The starting design was a nanobody modelled against the heat shock protein STI from Triticinae, sitting across a mostly helical surface.

Target sequence: MEIKQLEDDNFVKERVSDLKRQADEAFKKQGYLNASVLYTQALKMDNFDAKLLSNRSLCWLRMGDGQRAFDDAAKCKRLRPKWAKAHYRQGAALMFMKEYMLRIPHSRVV

Starting nanobody: QVQLQESGGGLVQAGGSLRLSCAVSGSVYSINSVDWYRQAPGKQRELVASLNAFGRTNYADSVKGRFTITRDNAKNTVYLQMNSLKPEDTAVYYCHAEASSRSAPYLADHYWGQGTQVTVSS

In silico complex, binder last:
């Protein structure tokens, strides 16, 4: 029976860490789409990493996608309910969607 | 658009077994993970079991050794075999997937089923 490399917890942790590093670098260059793709690749390997979800949520928010930002933040909060940043990410996404949905046409003073 | 449909819930005596199914359909490019959550009345939704694209599984401590998550790749269907059921397992069970659609194949979205009730009587 052949042992698959995918079952090696240390290999997975090292690959996830490298993908996160690459995503963080793309984020610093304002490459939010590229960063989100790299965070997604890392999450494929470790789908319960709250820090990755938090970072991808911010990518979505910076790209103006409030729903995706909220969905990532909501999972992040379910995984880490006492983590202040998880609550912040969810709140930021909700504020973005509320502000976007409730835009009021400017009024003229007559 | 990706859709999830749960089935297999119901009423069962303590010590019994149920098998839940979650069928993933629609414009699916890839499935990153399929998970089972549950929510009992008055409680927060909690993770029960997870299966990712690489075959890695994770289980809540409360269900380890009793529940098994598996996948039929040909049908895009994930199963939760629940053995040795206890009244504490009573909850609505939700399928959740992180998957990409064909319109955005390298980006993943979160999808939820409507839930299926599992009731374990003593």
């Amino acid at each position: 029976m052949e042992i698959k490399q995918l079952e090696d917890d240390n290999f997975v942790k090292e690959r996830v860490s490298d993908l996160k590093r690459q995503a963080d670098e793309a984020f610093k260059k304002q490459g939010y789409l590229n960063a989100s793709v790299l965070y997604t690749q890392a999450l494929k390997m470790d789908n319960f990493d709250a820090k990755l979800l938090s970072n991808r949520s911010l990518c979505w928010l910076r790209m103006g996608d409030g729903q995706r930002a909220f969905d990532d933040a909501a999972k992040c909060k379910r995984l880490r309910p006492k983590w202040a940043k998880a609550h912040y990410r969810q709140g930021a996404a909700l504020m973005f969607m509320k502000e976007y949905m409730l835009r009021i046409p400017h009024s003229r003073v007559v | 658009q990706v859709q999830l449909q749960e089935s297999g819930g119901g009423l069962v005596q303590a010590g019994g077994s149920l098998r839940l199914s979650c069928a993933v359909s629609g414009s699916v490019y890839s499935i990153n993970s399929v998970d089972w959550y549950r929510q009992a009345p008055g409680k927060q939704r909690e993770l029960v079991a997870s299966l990712n694209a690489f075959g890695r599984t994770n289980y809540a401590d409360s269900v380890k050794g009793r529940f098994t998550i598996t996948r039929d790749n040909a049908k895009n269907t994930v199963y939760l075999q629940m053995n040795s059921l206890k009244p504490e397992d009573t909850a609505v069970y939700y399928c959740h997937a992180e998957a990409s659609s064909r319109s955005a194949p390298y980006l993943a979205d979160h999808y939820w089923g409507q839930g299926t009730q599992v009731t374990v009587s003593s």

Structures and outcomes alike came from computation, with nothing measured in a lab. Numbering runs sequentially along each chain, not by an antibody scheme.

The binder's CDR1 and CDR2, helped by framework Leu47, gathered around the target's Lys44, Met45, Asn47 and Phe48. CDR3 lay against the target's hydrophobic Leu33, Val37 and Trp60, and against a charged stretch comprising Arg56, Arg68, Asp71, Asp72 and Lys75. Framework Trp112 rested on the target's Arg78. Each round made its replacements in the best binder so far, the template.

The first round made Ser33→Gln and Asp109→Trp, which presumably left the binder far inferior to the template at binding the target. Ser33 in CDR1 had rested against the target's Asn47, and Asp109 in CDR3 had formed a salt bridge with its Arg68. The variant could not be placed reliably. Both new side chains were larger, so crowding was a possible cause.

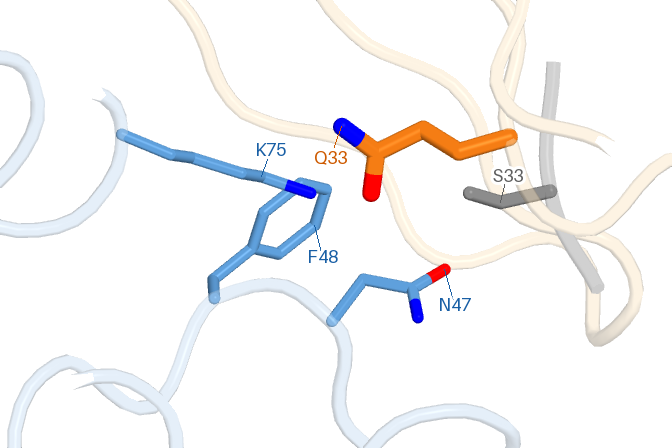
Ser33→Gln beside target Asn47, Phe48 and Lys75, with the old side chain in gray, the new one in orange and target residues in blue. Each close-up shows one of several predicted models, with close polar atoms joined by dashes; only those that persist from model to model count as bonds in the text.

With Glu98→Lys and Tyr106→Glu, both in CDR3, predicted affinity fell steeply. Glu98 had paired with the target's Arg56 and Lys75, while Tyr106 had leaned on its Val37. No trustworthy pose emerged. A lysine facing positive partners would probably be repelled, though its effect was not separated from that of Glu106.

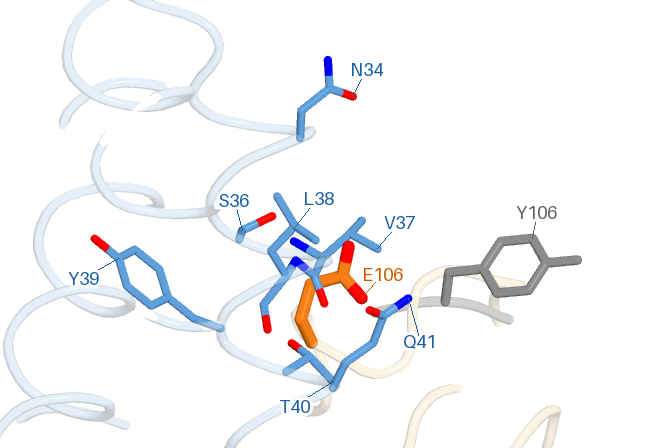
Tyr106→Glu near target Ser36, Val37 and Thr40, with the variant overlaid on the earlier pose.

Ser30→Ala and Leu107→Phe rendered the binder much less potent in the prediction. Ser30 in CDR1 had only grazed the target's Lys44, whereas Leu107 in CDR3 had nestled against its Leu33 and Trp60. The variant's placement was uncertain, and the old contacts offered no clear explanation, since phenylalanine kept position 107 hydrophobic.

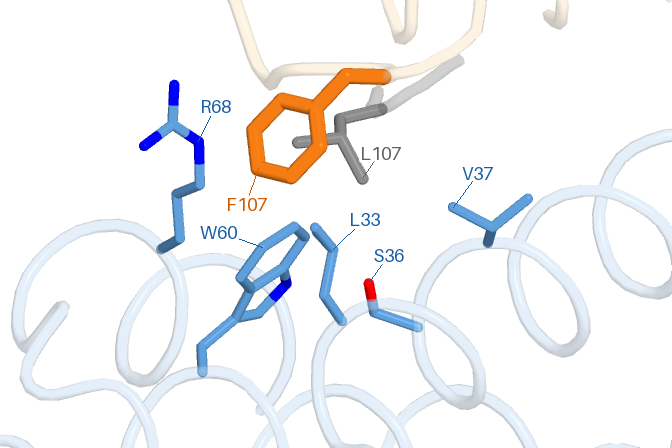
Leu107→Phe among target Leu33, Val37, Trp60 and Arg68.

Next came Leu107→Phe with His110→Asn, predicted to make the nanobody bind far worse. His110 in CDR3 had lain against the target's Asp71 and Lys75 and hydrogen-bonded to its Asp72. Again there was no dependable pose. Asparagine can form hydrogen bonds but lacks histidine's ring and reach, which may have mattered. Phe107 had not been tested alone, so its role remained open.

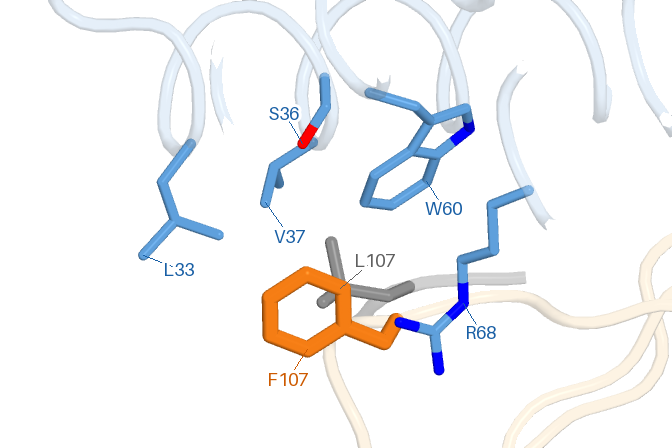
Leu107→Phe with target Leu33, Ser36, Val37 and Trp60.

Ala104→Gln and Tyr106→Asp presumably made the binder superior to the template at binding. Ala104 in CDR3 had no lasting contact, but the longer glutamine hydrogen-bonded to the target's Arg68. Asp106 still touched the target's Val37, so that contact did not require a ring. The new hydrogen bond was a plausible source of the gain, and both replacements were carried forward.

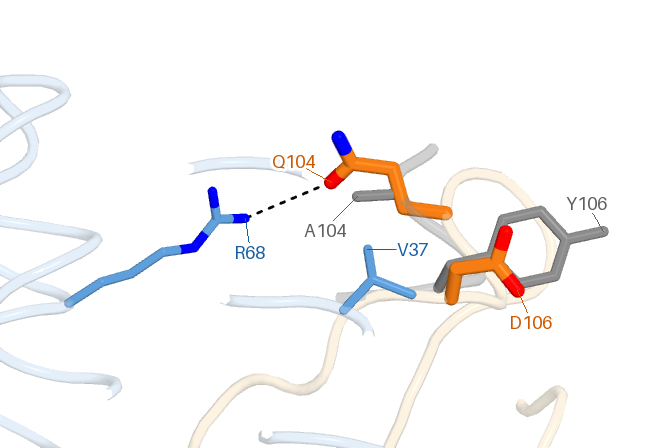
Tyr106→Asp and Ala104→Gln with target Val37 and Arg68.

When Ser30→Arg and Phe54→Leu were made, computed affinity dropped sharply. Phe54 in CDR2 had covered the target's Lys44 and Met45, whose long side chains suit an aromatic face. The variant found no convincing position. Leucine may have covered them less well, or Arg30 may have brought positive charge too near the target's Lys44.

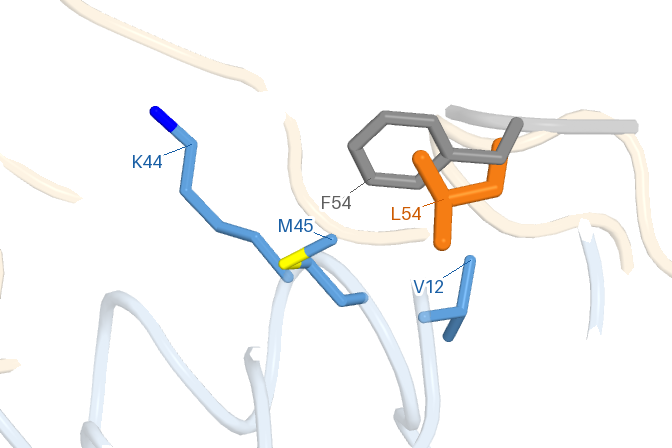
Phe54→Leu near target Val12, Lys44 and Met45, superimposed on the earlier pose.

Asn32→Met and Asn58→Phe left the binder far less potent, as modelled. Asn32 in CDR1 had sat against the target's Lys44, and Asn58 in CDR2 against its Phe48. Pairing aromatic rings might look attractive, but the complex could not be modelled with confidence. One or both positions may have needed a polar side chain.

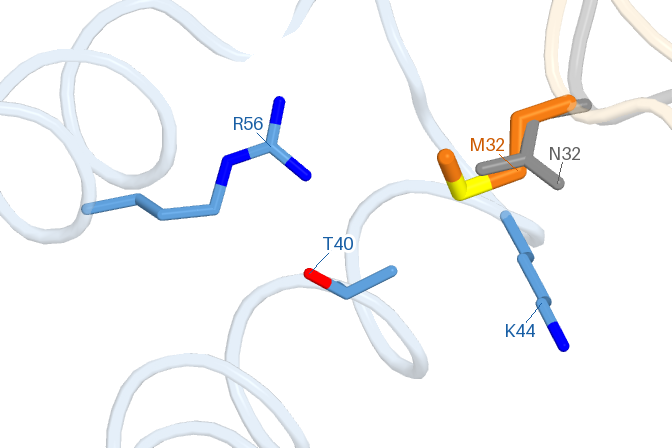
Asn32→Met beside target Thr40, Lys44 and Arg56.

The round with Asp35→Thr and Phe54→Val gave a nanobody expected to bind much worse. Binder Asp35 had brushed the target's Asn47 and Lys75, and threonine removed a negative charge near that lysine. Valine offered much less surface than Phe54 to the target's Lys44 and Met45. No reliable pose resulted, as in the earlier round that shrank Phe54, although each had a companion replacement.

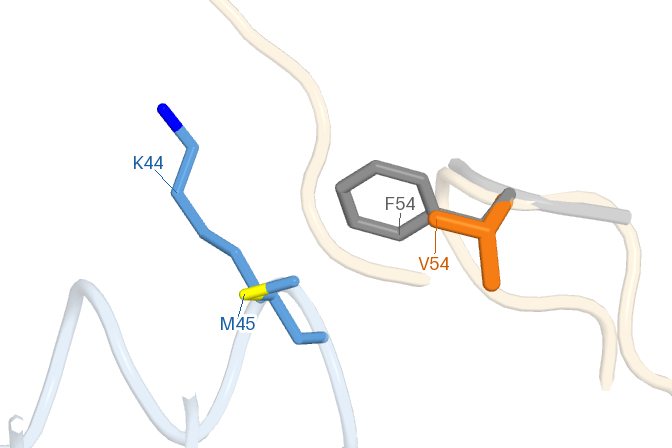
Phe54→Val by target Lys44 and Met45, laid over the earlier pose.

For binding, Asp106→Asn and Leu107→Ala presumably put the design far below the template. Asn106 no longer held against the target's Val37. Leu107 had touched the target's Leu33, Val37 and Trp60, but alanine merely skimmed its Arg68. Binder Tyr37 also let go of target Arg78, and binder Glu98 of target Lys75. Vacating the hydrophobic patch probably loosened the wider interface.

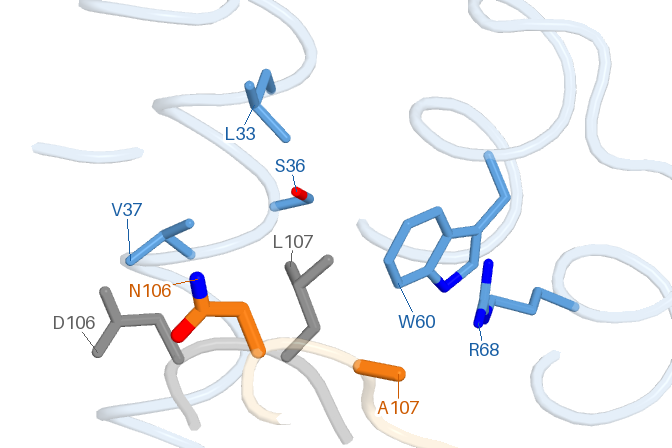
Leu107→Ala and Asp106→Asn with target Leu33, Val37, Trp60 and Arg68.

With Ser33→Arg and Asp106→Tyr, expected affinity fell a long way, and the binder's position became uncertain. Tyrosine had already sat against the target's Val37 in the starting design, so suspicion fell more on Arg33. It was probably too bulky for the place serine had occupied beside the target's Asn47.

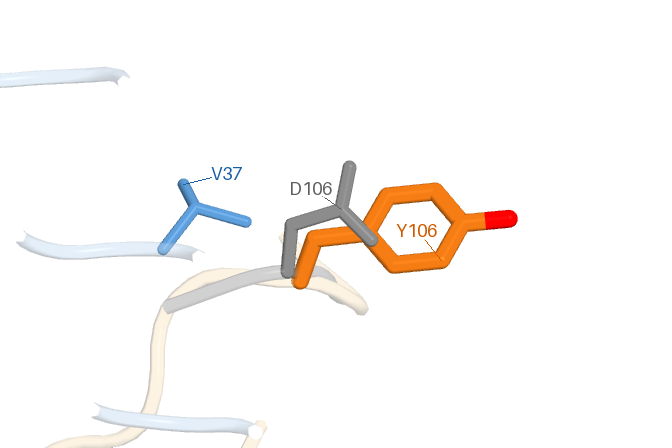
Asp106→Tyr next to target Val37, overlaid on the earlier pose.

Asn58→Arg and Leu107→Phe rendered the binder more potent in the model, and the variant became the template. Arg58 kept the contact with the target's Phe48, where its flat, charged end could favor the aromatic ring. Phe107 met the target's Leu33, Val37 and Trp60, just as leucine had. Phenylalanine could therefore fit here, and its earlier setbacks may have reflected the accompanying replacements or the older template.

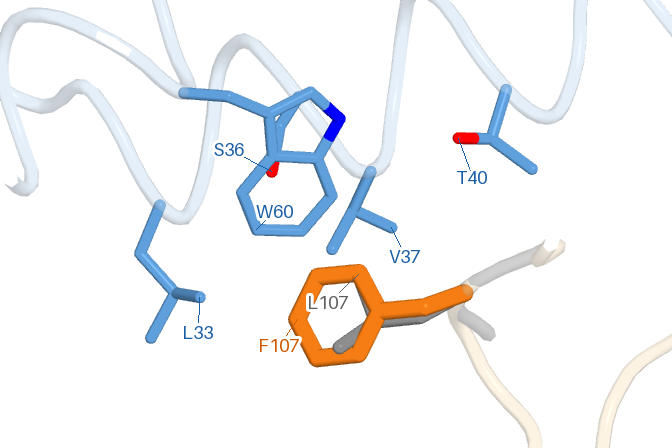
Leu107→Phe against target Leu33, Val37, Thr40 and Trp60.

Ser100→Glu and Asp109→Asn, both in CDR3, were predicted to make the nanobody bind better, and both were kept. Ser100 had no steady partner, and glutamate only brushed the target's Thr40 and Lys44. Asn109 gave up the salt bridge to the target's Arg68, lightly touching that residue and Asp71.

Elsewhere, the binder's Phe107 traded target Val37 for Arg68, and its Ala108 backbone hydrogen-bonded to that arginine. Binder Asn52 gained a hydrogen bond to the backbone of target Lys44, while binder Glu98 lost target Lys75. This resettling, perhaps with less repulsion from the target's Asp71, may have outweighed the lost salt bridges.

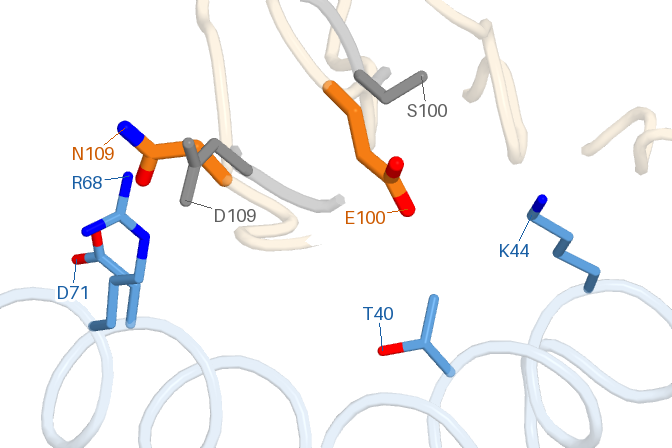
Asp109→Asn and Ser100→Glu with target Thr40, Lys44, Arg68 and Asp71.

Ser50→Ile and Asn52→Ser, both in CDR2, presumably made the binder a much poorer partner than the template. Ile50 stayed on the target's Phe48 but could not reproduce serine's hydrogen bond to its Asn47. The short Ser52 touched target Asn47 instead of bonding to the backbone of target Lys44 and Met45. Binder Leu47 also left target Phe48. New hydrogen bonds, from binder Ser30 to target Lys44 and from binder Ser33 and the Leu51 backbone to target Asn47, apparently did not compensate.

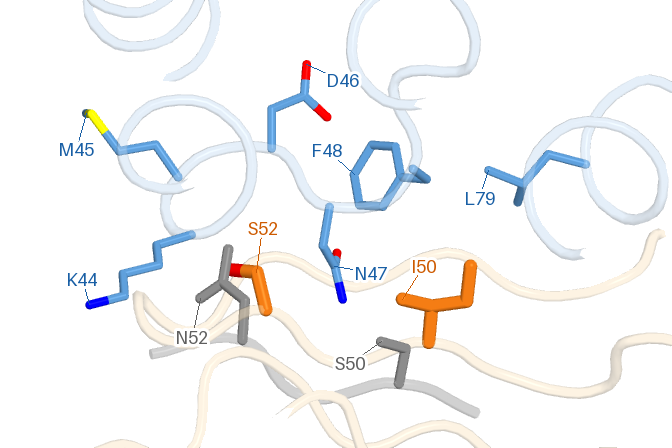
Asn52→Ser and Ser50→Ile near target Lys44, Met45, Asn47 and Phe48.

After Ser33→Asn and Ala53→Ser, modelled affinity declined steeply. Asn33 still rested on the target's Asn47, and Ser53 in CDR2 grazed its Lys44 as alanine had. Binder Glu100 even gained a salt bridge to target Lys44, and binder Asn109 a hydrogen bond to target Arg68. The contacts did not explain the loss, though position 33 had once more been enlarged.

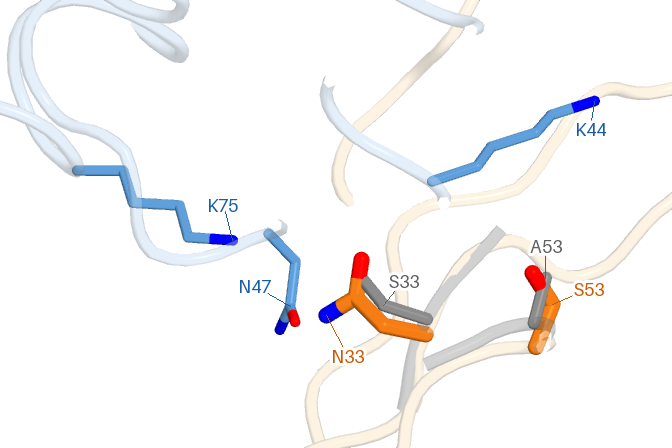
Ser33→Asn and Ala53→Ser with target Lys44, Asn47 and Lys75.

Glu98→Asp and Glu100→Ser gave a binder predicted to be more potent, which became the template. Asp98 kept the salt bridge to the target's Arg56 and, like glutamate, lay near the like-charged target Asp72. Restoring Ser100 gave up only faint contacts. Meanwhile, binder Ala53 settled on target Lys44, and binder Asn109 on target Arg68. The shorter side chains may have allowed closer seating, but neither could be credited alone.

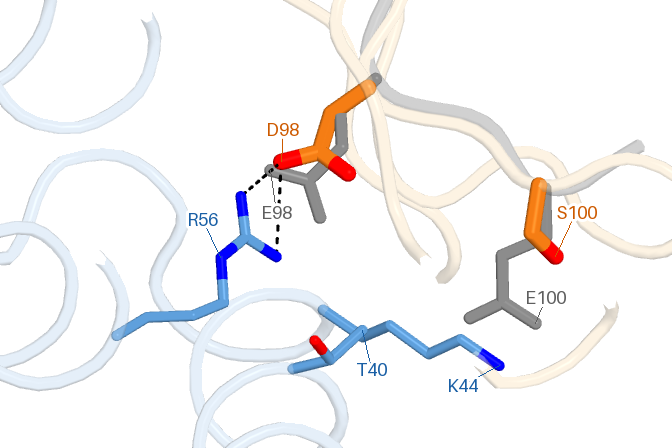
Glu98→Asp and Glu100→Ser near target Thr40, Lys44 and Arg56.

Ser50→Arg and Asp98→Ala were computed to make the nanobody bind far worse. Ser50 had fitted against the target's Phe48 while hydrogen-bonding to its Asn47, a spot probably too tight for arginine. Alanine at 98 removed the charge that paired with the target's Arg56. Either could explain why no credible pose was found.

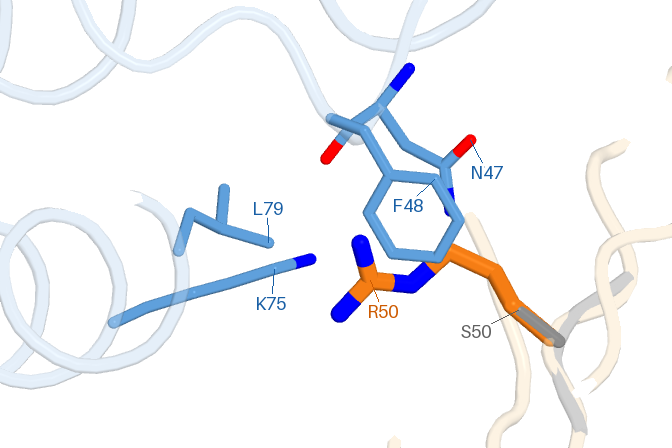
Ser50→Arg among target Asn47, Phe48, Lys75 and Leu79, superimposed on the earlier pose.

With Ser33→Leu and Arg58→Phe, the binder was presumably far inferior to the template at binding. Ser33 had touched the target's Asn47 and Arg58 its Phe48, and the variant could not be positioned with any assurance. This echoed the earlier rounds with a larger residue at 33 or phenylalanine at 58, without separating the two effects.

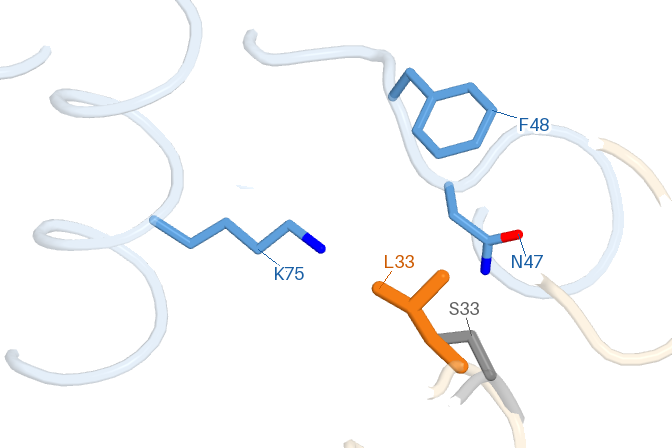
Ser33→Leu beside target Asn47, Phe48 and Lys75.

The best design overall was therefore the template from the round with Glu98→Asp and Glu100→Ser. Relative to the start, it carried Asn58→Arg, Glu98→Asp, Ala104→Gln, Tyr106→Asp, Leu107→Phe and Asp109→Asn. Its interface was modelled confidently, and its predicted binding was far better.

Final nanobody: QVQLQESGGGLVQAGGSLRLSCAVSGSVYSINSVDWYRQAPGKQRELVASLNAFGRTRYADSVKGRFTITRDNAKNTVYLQMNSLKPEDTAVYYCHADASSRSQPDFANHYWGQGTQVTVSS

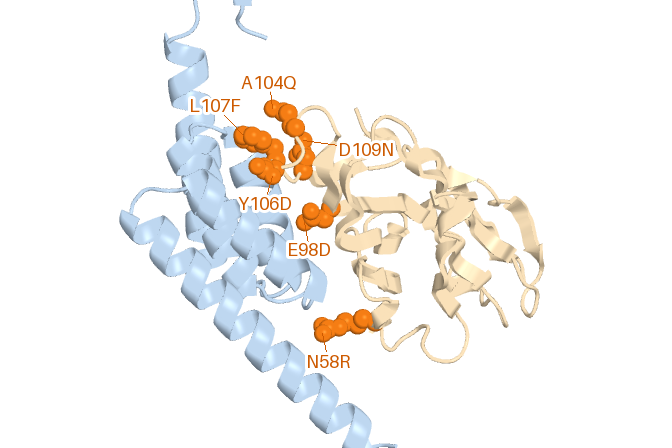
The final complex, with the target in pale blue, the binder in pale orange and side chains that differ from the start as orange spheres.

So what did this target want? Because replacements came in pairs, the lessons for single positions were inferences. In CDR3, the predictions favored a substantial hydrophobic side chain at 107 against the target's Leu33 and Trp60, and an acid at 98 facing its Arg56. They favored neutral partners for the target's Arg68, namely Gln104, Asn109 and the Ala108 backbone. Binder Asp106 sat on target Val37, and binder His110 by target Asp71, Asp72 and Lys75.

Around the target's Asn47 and Phe48, the predictions favored small serines at binder positions 33 and 50, with arginine at 58. For the target's Lys44 and Met45, they favored binder Asn52 bonding to the backbone and Phe54 covering the side chains. The final binder also paired its Asp35 with target Lys75 and its own Arg56 with target Asp9, while its Tyr37 and Trp112 rested on target Arg78.

The changes to avoid, on these predictions, were enlarging binder positions 33 or 50, shrinking 52, 54 or 107, placing phenylalanine at 58, and removing the negative charge at 98.